# Designing a minibinder for a Pvc16 N-terminal domain-containing protein

The target is a Pvc16 N-terminal domain-containing protein from Burkholderiales.

Target sequence: MASSSVIADVSLTLEAVLTRAFSTLQPGPPVAQVHDLQGAISTAPARMTIFLFEVVEDASVRNRAPLREVAPPNLNLRKPQVPLVLRYLMTPWGGDRATEHQILGRALQTLHDDAILSGPQLLGGLAGTNEAIKLKLAPLTLEEHTRVWHAVQRNYRLSVVYDARVVRIDSDDVTPRPPVVSRTLGTSIGSGA

Starting binder: HDPLDELEPVDRLIYERVIRGLRRVFARLGLGSQEAVEKAVRAYLSHFSPERRERILRVLRRD

Computed backbone of the complex, before any changes:
């Protein structure tokens, strides 16, 4: 069950995923940290702060009617998919520019557009559910980006904004998998976990 | 009269953009009871200082 703790669970999941992704960087690997950008921010170790600054409705699912399934505890009725978009400002903090760029580049690589976090990657109330987190680089204008920094009362720093969408993997969305022929495209399904 | 006057600027941003946003989405899903919203907000604020957390929650209870 993810309904009441969903924001915290997404934030902590992102923290864990990025910290794991940073664990191979040297020296003294960086960490990811959920943070509100107030107070001193340590660079020992270097880190990426993860600041949730907006929650909105996911308009892309607004017109989708809830689907009824035979298996739900409420017979053929189900709760609607939770249409949340969580917007995170992600900021590298290193002792120097090279470290900051390294952290940012690794984060971008890890969160590659349309990345989906599910199953064992999920923490808290999301763990063991049919829900997933879909990540996409957010198209904020420089003005919108700068306005967030103004509100936290800090000078603008190199940072990126990601939208995290809480989606559900519906059992009715289980379509026949493509035949083995899809291997001829040069991408193994098992390597993208 | 701004009900958010007691909040520092960052907490005003969080309240307006995160907390009210969450309330709006929960309301559309039928999950919008004050108790449910407050529980989700408290979980989100668990990493905040206790003073800031309680100030934000106090505003939420009046809003």
């Amino acid at each position: 069950m993810a309904s009441s703790s969903v924001i915290a669970d997404v934030s902590l999941t992102l923290e864990a995923v990025l910290t794991r992704a940073f664990s191979t960087l040297q020296p003294g690997p960086p960490v990811a940290q959920v943070h509100d950008l107030q107070g001193a921010i340590s660079t020992a170790p270097a880190r990426m702060t993860i600041f949730l600054f907006e929650v909105v409705e996911d308009a892309s699912v607004r017109n989708r009617a809830p689907l009824r399934e035979v298996a739900p505890p409420n017979l053929n009725l189900r709760k609607p998919q939770v249409p949340l978009v969580l917007r995170y400002l992600m900021t590298p903090w290193g002792g120097d520019r090279a470290t900051e760029h390294q952290i940012l580049g690794r984060a971008l690589q890890t969160l590659h557009d349309d990345a989906i976090l599910s199953g064992p990657q999920l923490l808290g109330g999301l763990a063991g559910t049919n829900e997933a987190i879909k990540l996409k680089l957010a198209p904020l204008t420089l003005e919108e980006h700068t306005r967030v920094w103004h509100a936290v009362q800090r000078n603008y720093r190199l940072s990126v904004v990601y939208d995290a969408r809480v989606v559900r993997i519906d059992s009715d969305d289980v379509t026949p998998r493509p035949p083995v022929v899809s291997r001829t495209l040069g991408t193994s399904i098992g390597s993208g976990a | 009269h701004d009900p958010l006057d007691e909040l520092e600027p960052v907490d005003r941003l969080i309240y307006e953009r995160v907390i009210r946003g969450l309330r709006r989405v929960f309301a559309r899903l039928g999950l919008g009871s004050q108790e449910a919203v407050e529980k989700a907000v408290r979980a989100y604020l668990s990493h905040f200082s206790p003073e800031r957390r309680e100030r934000i929650l106090r505003v939420l209870r009046r809003d």

All structures and binding changes here are computed rather than measured, and reflect how a prediction rates each variant's interface.

## The middle of helix 1 and its neighbours

The first candidate, bearing p.Leu22Phe + p.Ala43Phe, is predicted to engage the target about as tightly as the starting design. In binder helix 1, Phe22 meets target Ile7 and Leu84, just as leucine does. In helix 2, Phe43 rests against target Ser5, which alanine only grazes. The larger rings seem to add little, and neither is kept.

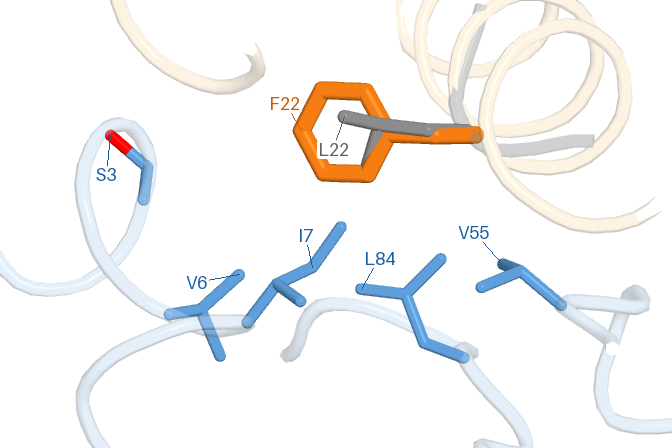
The p.Leu22Phe edit, with the old side chain gray, the new one orange, and target Ser3, Ile7, Val55 and Leu84 blue. Dashes in these pictures mark polar contacts in a single prediction; the discussion ignores those that don't recur across predictions.

Next, p.Gly21Pro + p.His47Phe is expected to raise affinity. Pro21 in helix 1 settles against target Val55, which glycine scarcely reaches. In the loop after helix 2, Phe47 retains histidine's contact with target Val34 and adds Ala8, Ser11 and Leu12. Either edit could help by burying more nonpolar surface, and both are carried forward.

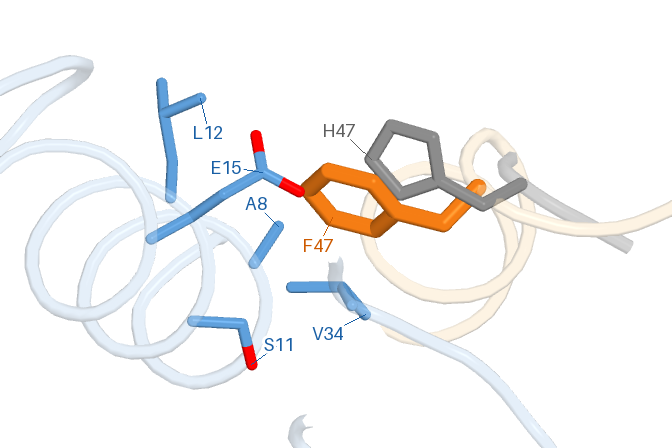
The p.His47Phe edit beside target Ala8, Ser11, Leu12 and Val34.

The binder is then altered by p.Leu22Phe + p.Lys39Ile, and its modelled grip stays about level with the best design so far. Phe22 touches target Ile7 and Leu84, where leucine in this background reaches only Ile7. In helix 2, Ile39 gives up lysine's faint contact with target Ser4. Extra bulk at position 22 again brings no evident benefit, and the pair is set aside.

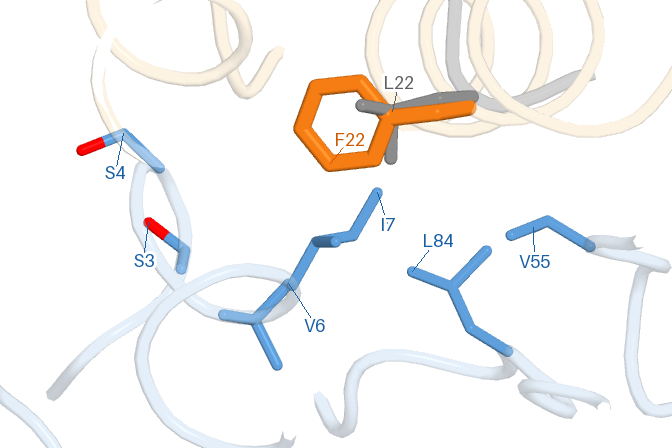
The p.Leu22Phe edit among target Ser4, Val6, Ile7 and Leu84.

## Helix 1 against the target's strands

The binder bearing p.Val10Gly + p.Val18Ser is predicted to engage far less tightly than the best design so far. Before the edits, binder Val10 touches target Gln38 and Phe51, while Val18 lies along the target strand from Leu52 to Val55. Afterwards, the binder cannot be placed reliably. Lost hydrophobic surface is a plausible cause, and glycine may also destabilize the helix. Both valines stay.

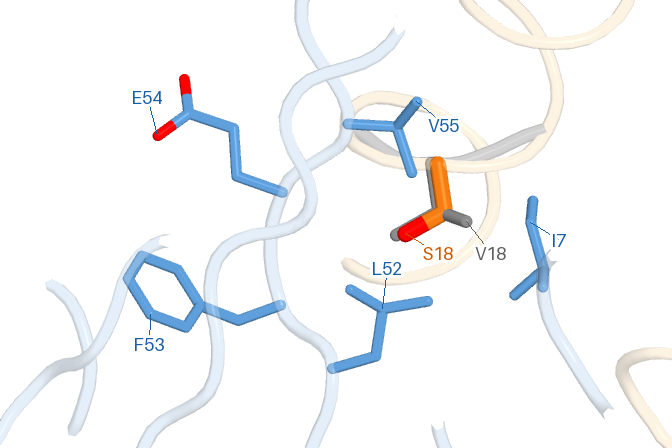
The p.Val18Ser edit with target Ile7 and Leu52 through Val55.

Introducing p.Val10Met + p.Phe26His is expected to lower affinity sharply. Methionine puts a long, flexible chain where valine meets target Gln38 and Phe51, and histidine replaces a helix 1 ring that only brushes target Val82. No trustworthy bound structure emerges, so contacts cannot explain the loss. Position 10 may prefer a branched side chain, although neither edit there is tested alone. The candidate is dropped.

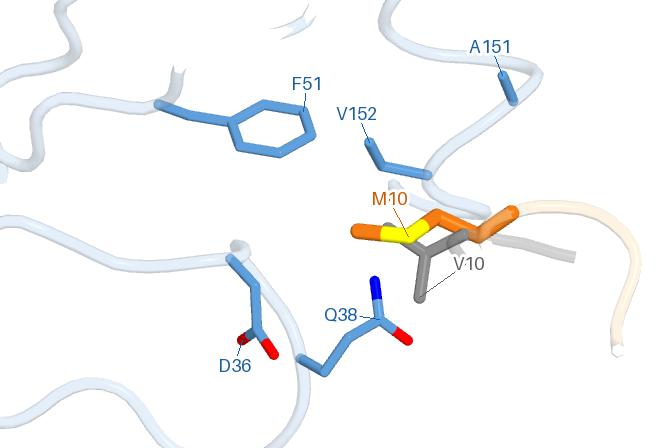
The p.Val10Met edit near target Gln38, Phe51, Ala151 and Val152.

## The target's N-terminus and aromatic patch

With p.Leu31Glu + p.Ala43Arg, the binder's predicted grip tightens. In the loop after helix 1, Leu31 has no lasting partner, whereas Glu31 forms a hydrogen bond with target Ser3. Arg43 lies against target Ser5, as alanine does, and binder Phe26 gains a contact with target Ser3. Polar side chains plausibly suit this serine-rich segment, and both edits are kept.

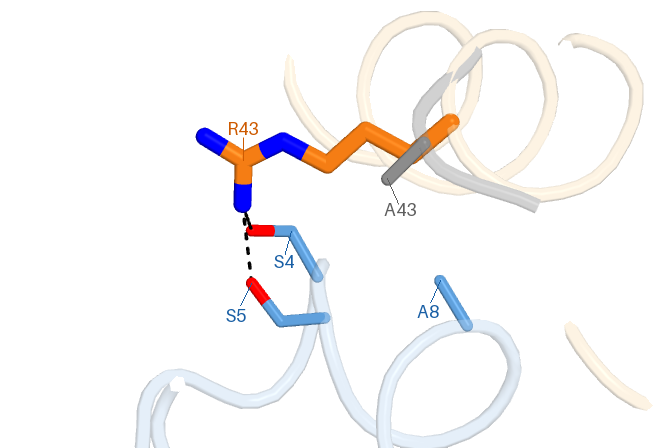
The p.Ala43Arg edit beside target Ser4, Ser5 and Ala8.

The candidate carrying p.Leu13Tyr + p.Pro21Tyr is computed to bind far less tightly than the best design so far. Position 13 in helix 1 keeps its contact with target Ala151 but shifts from Phe51 to Phe53. Tyr21 reaches beyond target Val55 to Val56 and Glu57, forming a hydrogen bond with the Glu57 backbone. These contacts do not explain the loss, though burying a hydroxyl or accommodating a large ring could be costly. Neither edit is retained.

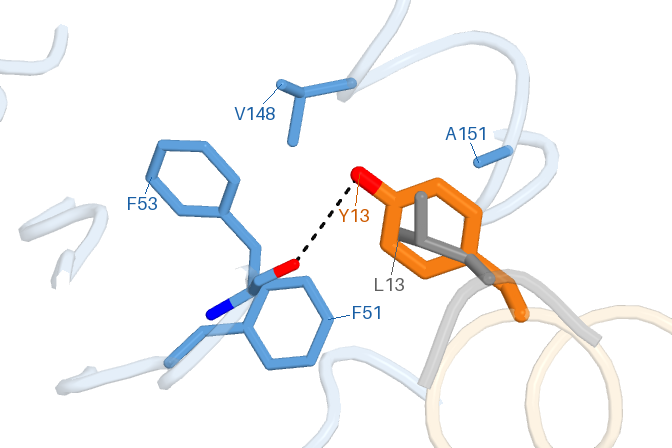
The p.Leu13Tyr edit with target Phe51, Phe53, Val148 and Ala151.

In the binder, p.Leu13Phe + p.Ala36His is expected to raise affinity. Phe13 also trades target Phe51 for Phe53 and keeps Ala151, but brings no hydroxyl to this nonpolar patch. In helix 2, where Ala36 makes no consistent contact, His36 forms a hydrogen bond with the backbone of target Ala2 and leans on Ser4. Aromatic packing, the N-terminal contacts or both may account for the gain, and the pair is carried forward.

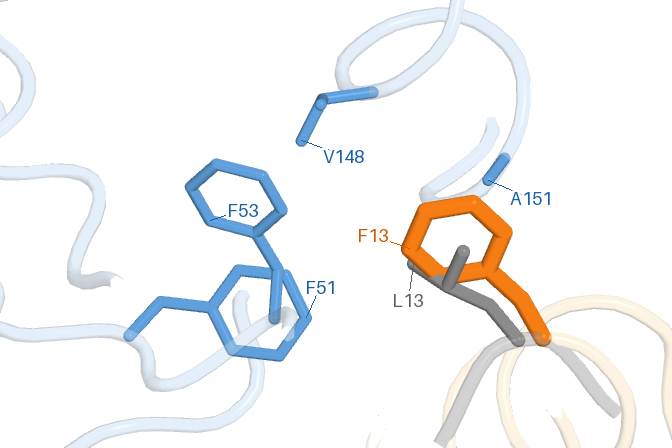
The p.Leu13Phe edit with target Phe51, Phe53, Val148 and Ala151.

## Helix 2 and the end of helix 1

The binder is next altered by p.Arg28Ile + p.Tyr44Gln, and its modelled grip loosens. Ile28 in helix 1 still touches target Glu57 and avoids arginine's like-charge approach to target Arg62, but it forfeits the salt bridge with Glu57. Gln44 in helix 2 keeps target Ile7 while losing tyrosine's packing and backbone hydrogen bond with Leu52. These losses apparently outweigh a new salt bridge between binder Arg43 and target Asp9, and the edits are discarded.

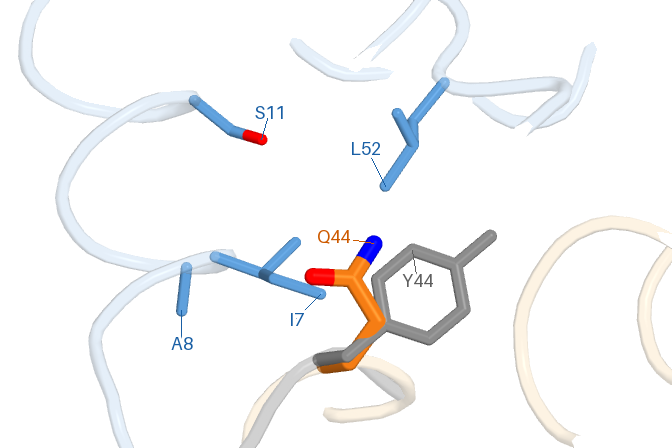
The p.Tyr44Gln edit near target Ile7, Ala8, Ser11 and Leu52.

The binder bearing p.Phe26Met + p.Ala40Lys is predicted to engage less tightly than the best design so far. Met26 loses phenylalanine's contact with target Ala2, while Lys40 in helix 2 adds target Ser5 to alanine's contact with Ser4. Binder Arg43 again pairs with target Asp9, but binder Glu31 loses target Met1 and its hydrogen bond to Ala2, and binder Leu22 leaves target Leu84. A disturbed fit around the N-terminus may be responsible. The pair is not kept.

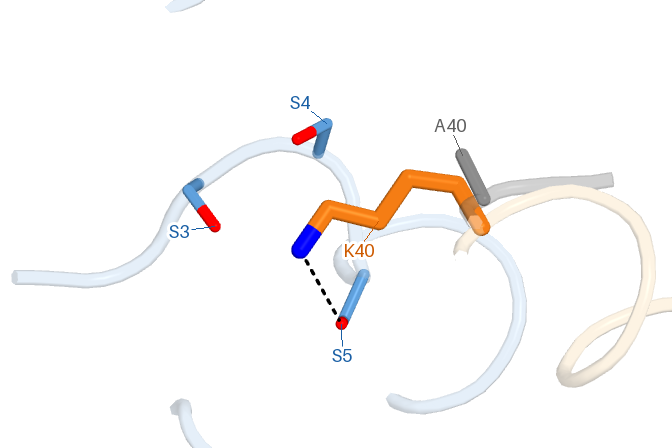
The p.Ala40Lys edit beside target Ser3, Ser4 and Ser5.

Restoring starting residues through p.Glu31Leu + p.His36Ala is expected to lower affinity. Binder Glu31 and His36 each form a hydrogen bond with the backbone of target Ala2. The nonpolar replacements cannot do so, and they only graze target Met1 and Ser4, respectively. This supports the value of the polar pair without separating their contributions, and both Glu31 and His36 remain.

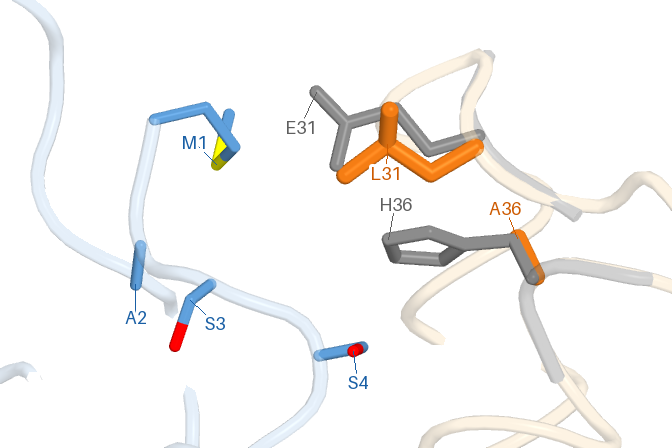
The p.Glu31Leu + p.His36Ala edits with target Met1, Ala2, Ser3 and Ser4.

## The surface around target Val55 and Glu57

When the binder is altered by p.Val18Lys + p.Arg28Asn, its predicted grip loosens greatly. Lysine introduces a long, charged chain where valine fits against target Leu52 through Val55, and asparagine cannot reproduce arginine's salt bridge with target Glu57. The new complex is too uncertain to interpret, and the candidate is rejected. Both polar replacements of Val18 accompany large predicted losses, which suggests a need for nonpolar packing, although each comes with another edit.

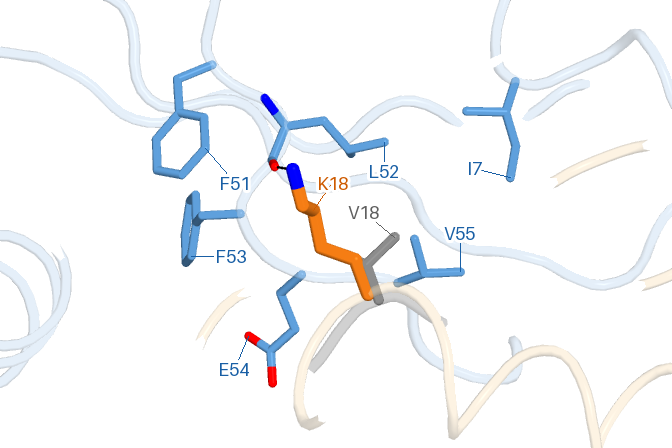
The p.Val18Lys edit with target Ile7 and Phe51 through Val55.

The candidate with p.Pro21Gln + p.Val25Ala is modelled to bind less tightly than the best design so far. Gln21 preserves proline's contact with target Val55. A turn further along helix 1, Val25 spans target Glu57, Pro83 and Leu84, whereas alanine reaches only Leu84, and binder Leu22 also loses touch with Leu84. Thinner packing is a likely explanation, though glutamine may contribute. Neither edit is adopted.

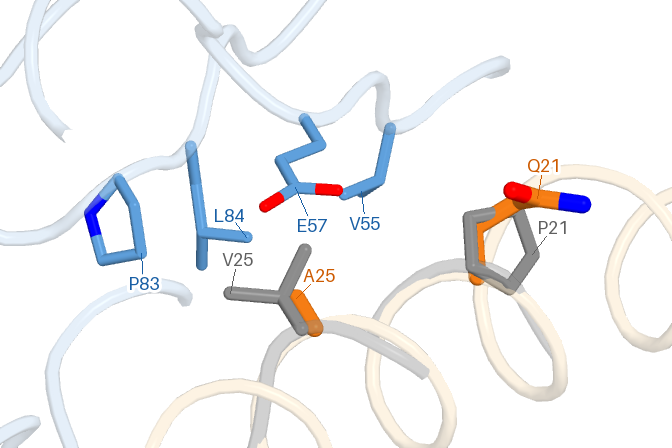
The p.Pro21Gln + p.Val25Ala edits near target Val55, Glu57, Pro83 and Leu84.

## The flanks of the interface

In helix 2, p.Ala40Val + p.Arg43Met is expected to leave affinity essentially intact. Val40 meets target Ser4 as alanine does. Met43 stays against target Ser5 and exchanges arginine's hydrogen bond with Ser4 for simple packing. Binder His36 loses its hydrogen bond to target Ala2, while binder Leu22 gains target Val55. The gains and losses may cancel, and the best design so far is unchanged.

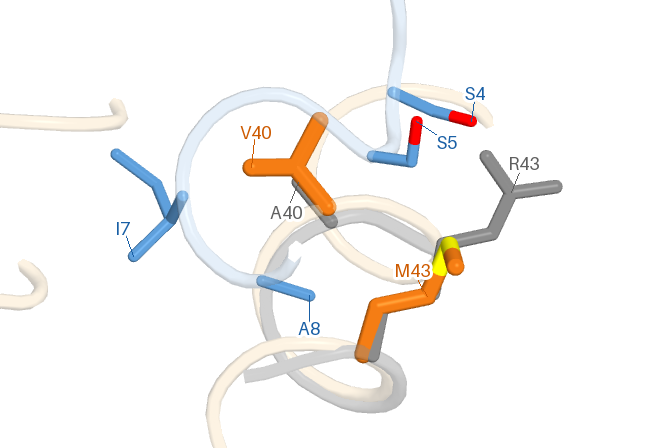
The p.Ala40Val + p.Arg43Met edits beside target Ser4, Ser5, Ile7 and Ala8.

The binder is then altered by p.Val10Ile + p.Phe48Met, and its computed grip tightens. Ile10 touches target Gln38 and Val152, the same partners valine has in this background. In the loop after helix 2, Met48 largely withdraws from phenylalanine's contact with target Asp36, which binder Phe47 now reaches. Isoleucine keeps valine's branching while adding a carbon and may fill the site better, but the contacts do not show which edit helps. Both are carried forward.

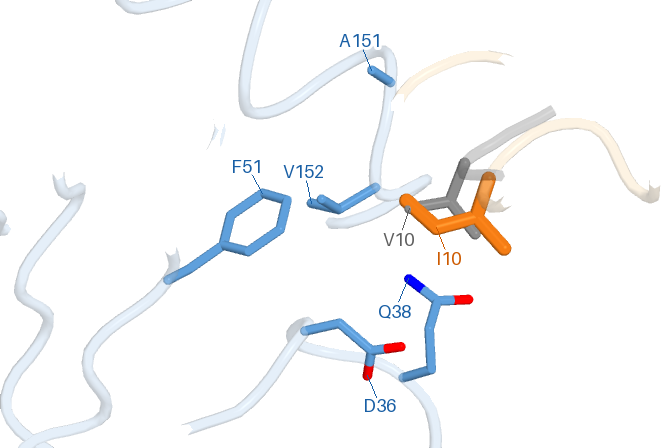
The p.Val10Ile edit among target Asp36, Gln38, Phe51 and Val152.

The binder bearing p.Pro21Ser + p.Glu31Gln is predicted to engage about as tightly as the best design so far. Ser21 remains against target Val55 and adds a hydrogen bond to its backbone. Gln31 reproduces glutamate's contacts with target Met1 and Ala2, including the backbone hydrogen bond, so polarity may matter more than charge here. The edits are not taken up.

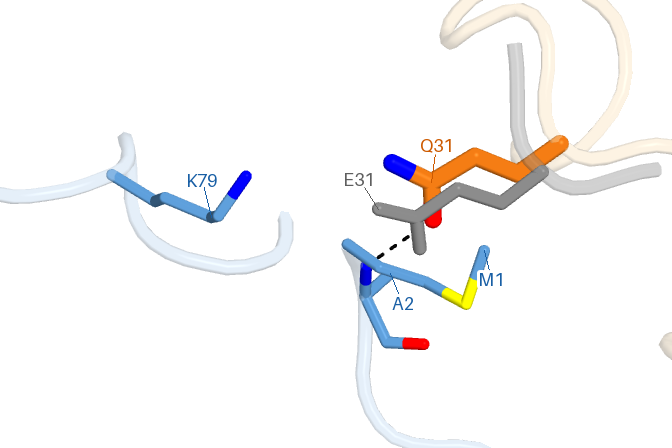
The p.Glu31Gln edit with target Met1, Ala2 and Lys79.

## The interface as a whole

The best design overall carries p.Val10Ile + p.Leu13Phe + p.Gly21Pro + p.Leu31Glu + p.Ala36His + p.Ala43Arg + p.His47Phe + p.Phe48Met. It is predicted to bind far better than the starting design, and its interface is modelled with confidence.

Final binder: HDPLDELEPIDRFIYERVIRPLRRVFARLGEGSQEHVEKAVRRYLSFMSPERRERILRVLRRD

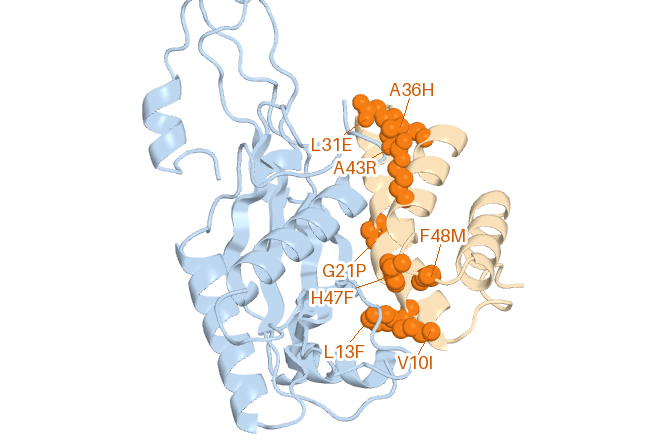
The final complex, with the target pale blue, the binder pale orange and the side chains that differ from the start as orange spheres.

The predictions favor a largely nonpolar helix face laid along the target's strands, although paired edits make each positional preference an inference. On the binder, this means branched residues at positions 10, 18 and 25, phenylalanine at 13, and Ile14 against target Phe51. Leucine suffices at 22, while proline or serine suits 21. Binder Tyr44 extends the packing to target Ile7 and Leu52, and Phe47 carries it to target Val34.

Around this core, the predictions favor polar partners. Binder Arg17, Arg28 and Arg52 form salt bridges with target Glu54, Glu57 and Asp36, respectively, though only Arg28 is varied here. Glutamate or glutamine at binder position 31, together with His36 and Phe26, suits the target's N-terminus, while position 43 appears permissive.

The edits to avoid are those that accompany predicted losses: glycine or methionine at binder position 10, serine or lysine at 18, tyrosines at 13 and 21 together, alanine at 25, lysine at 40, and removal of Phe26, Arg28, Tyr44 or the polar pair at 31 and 36.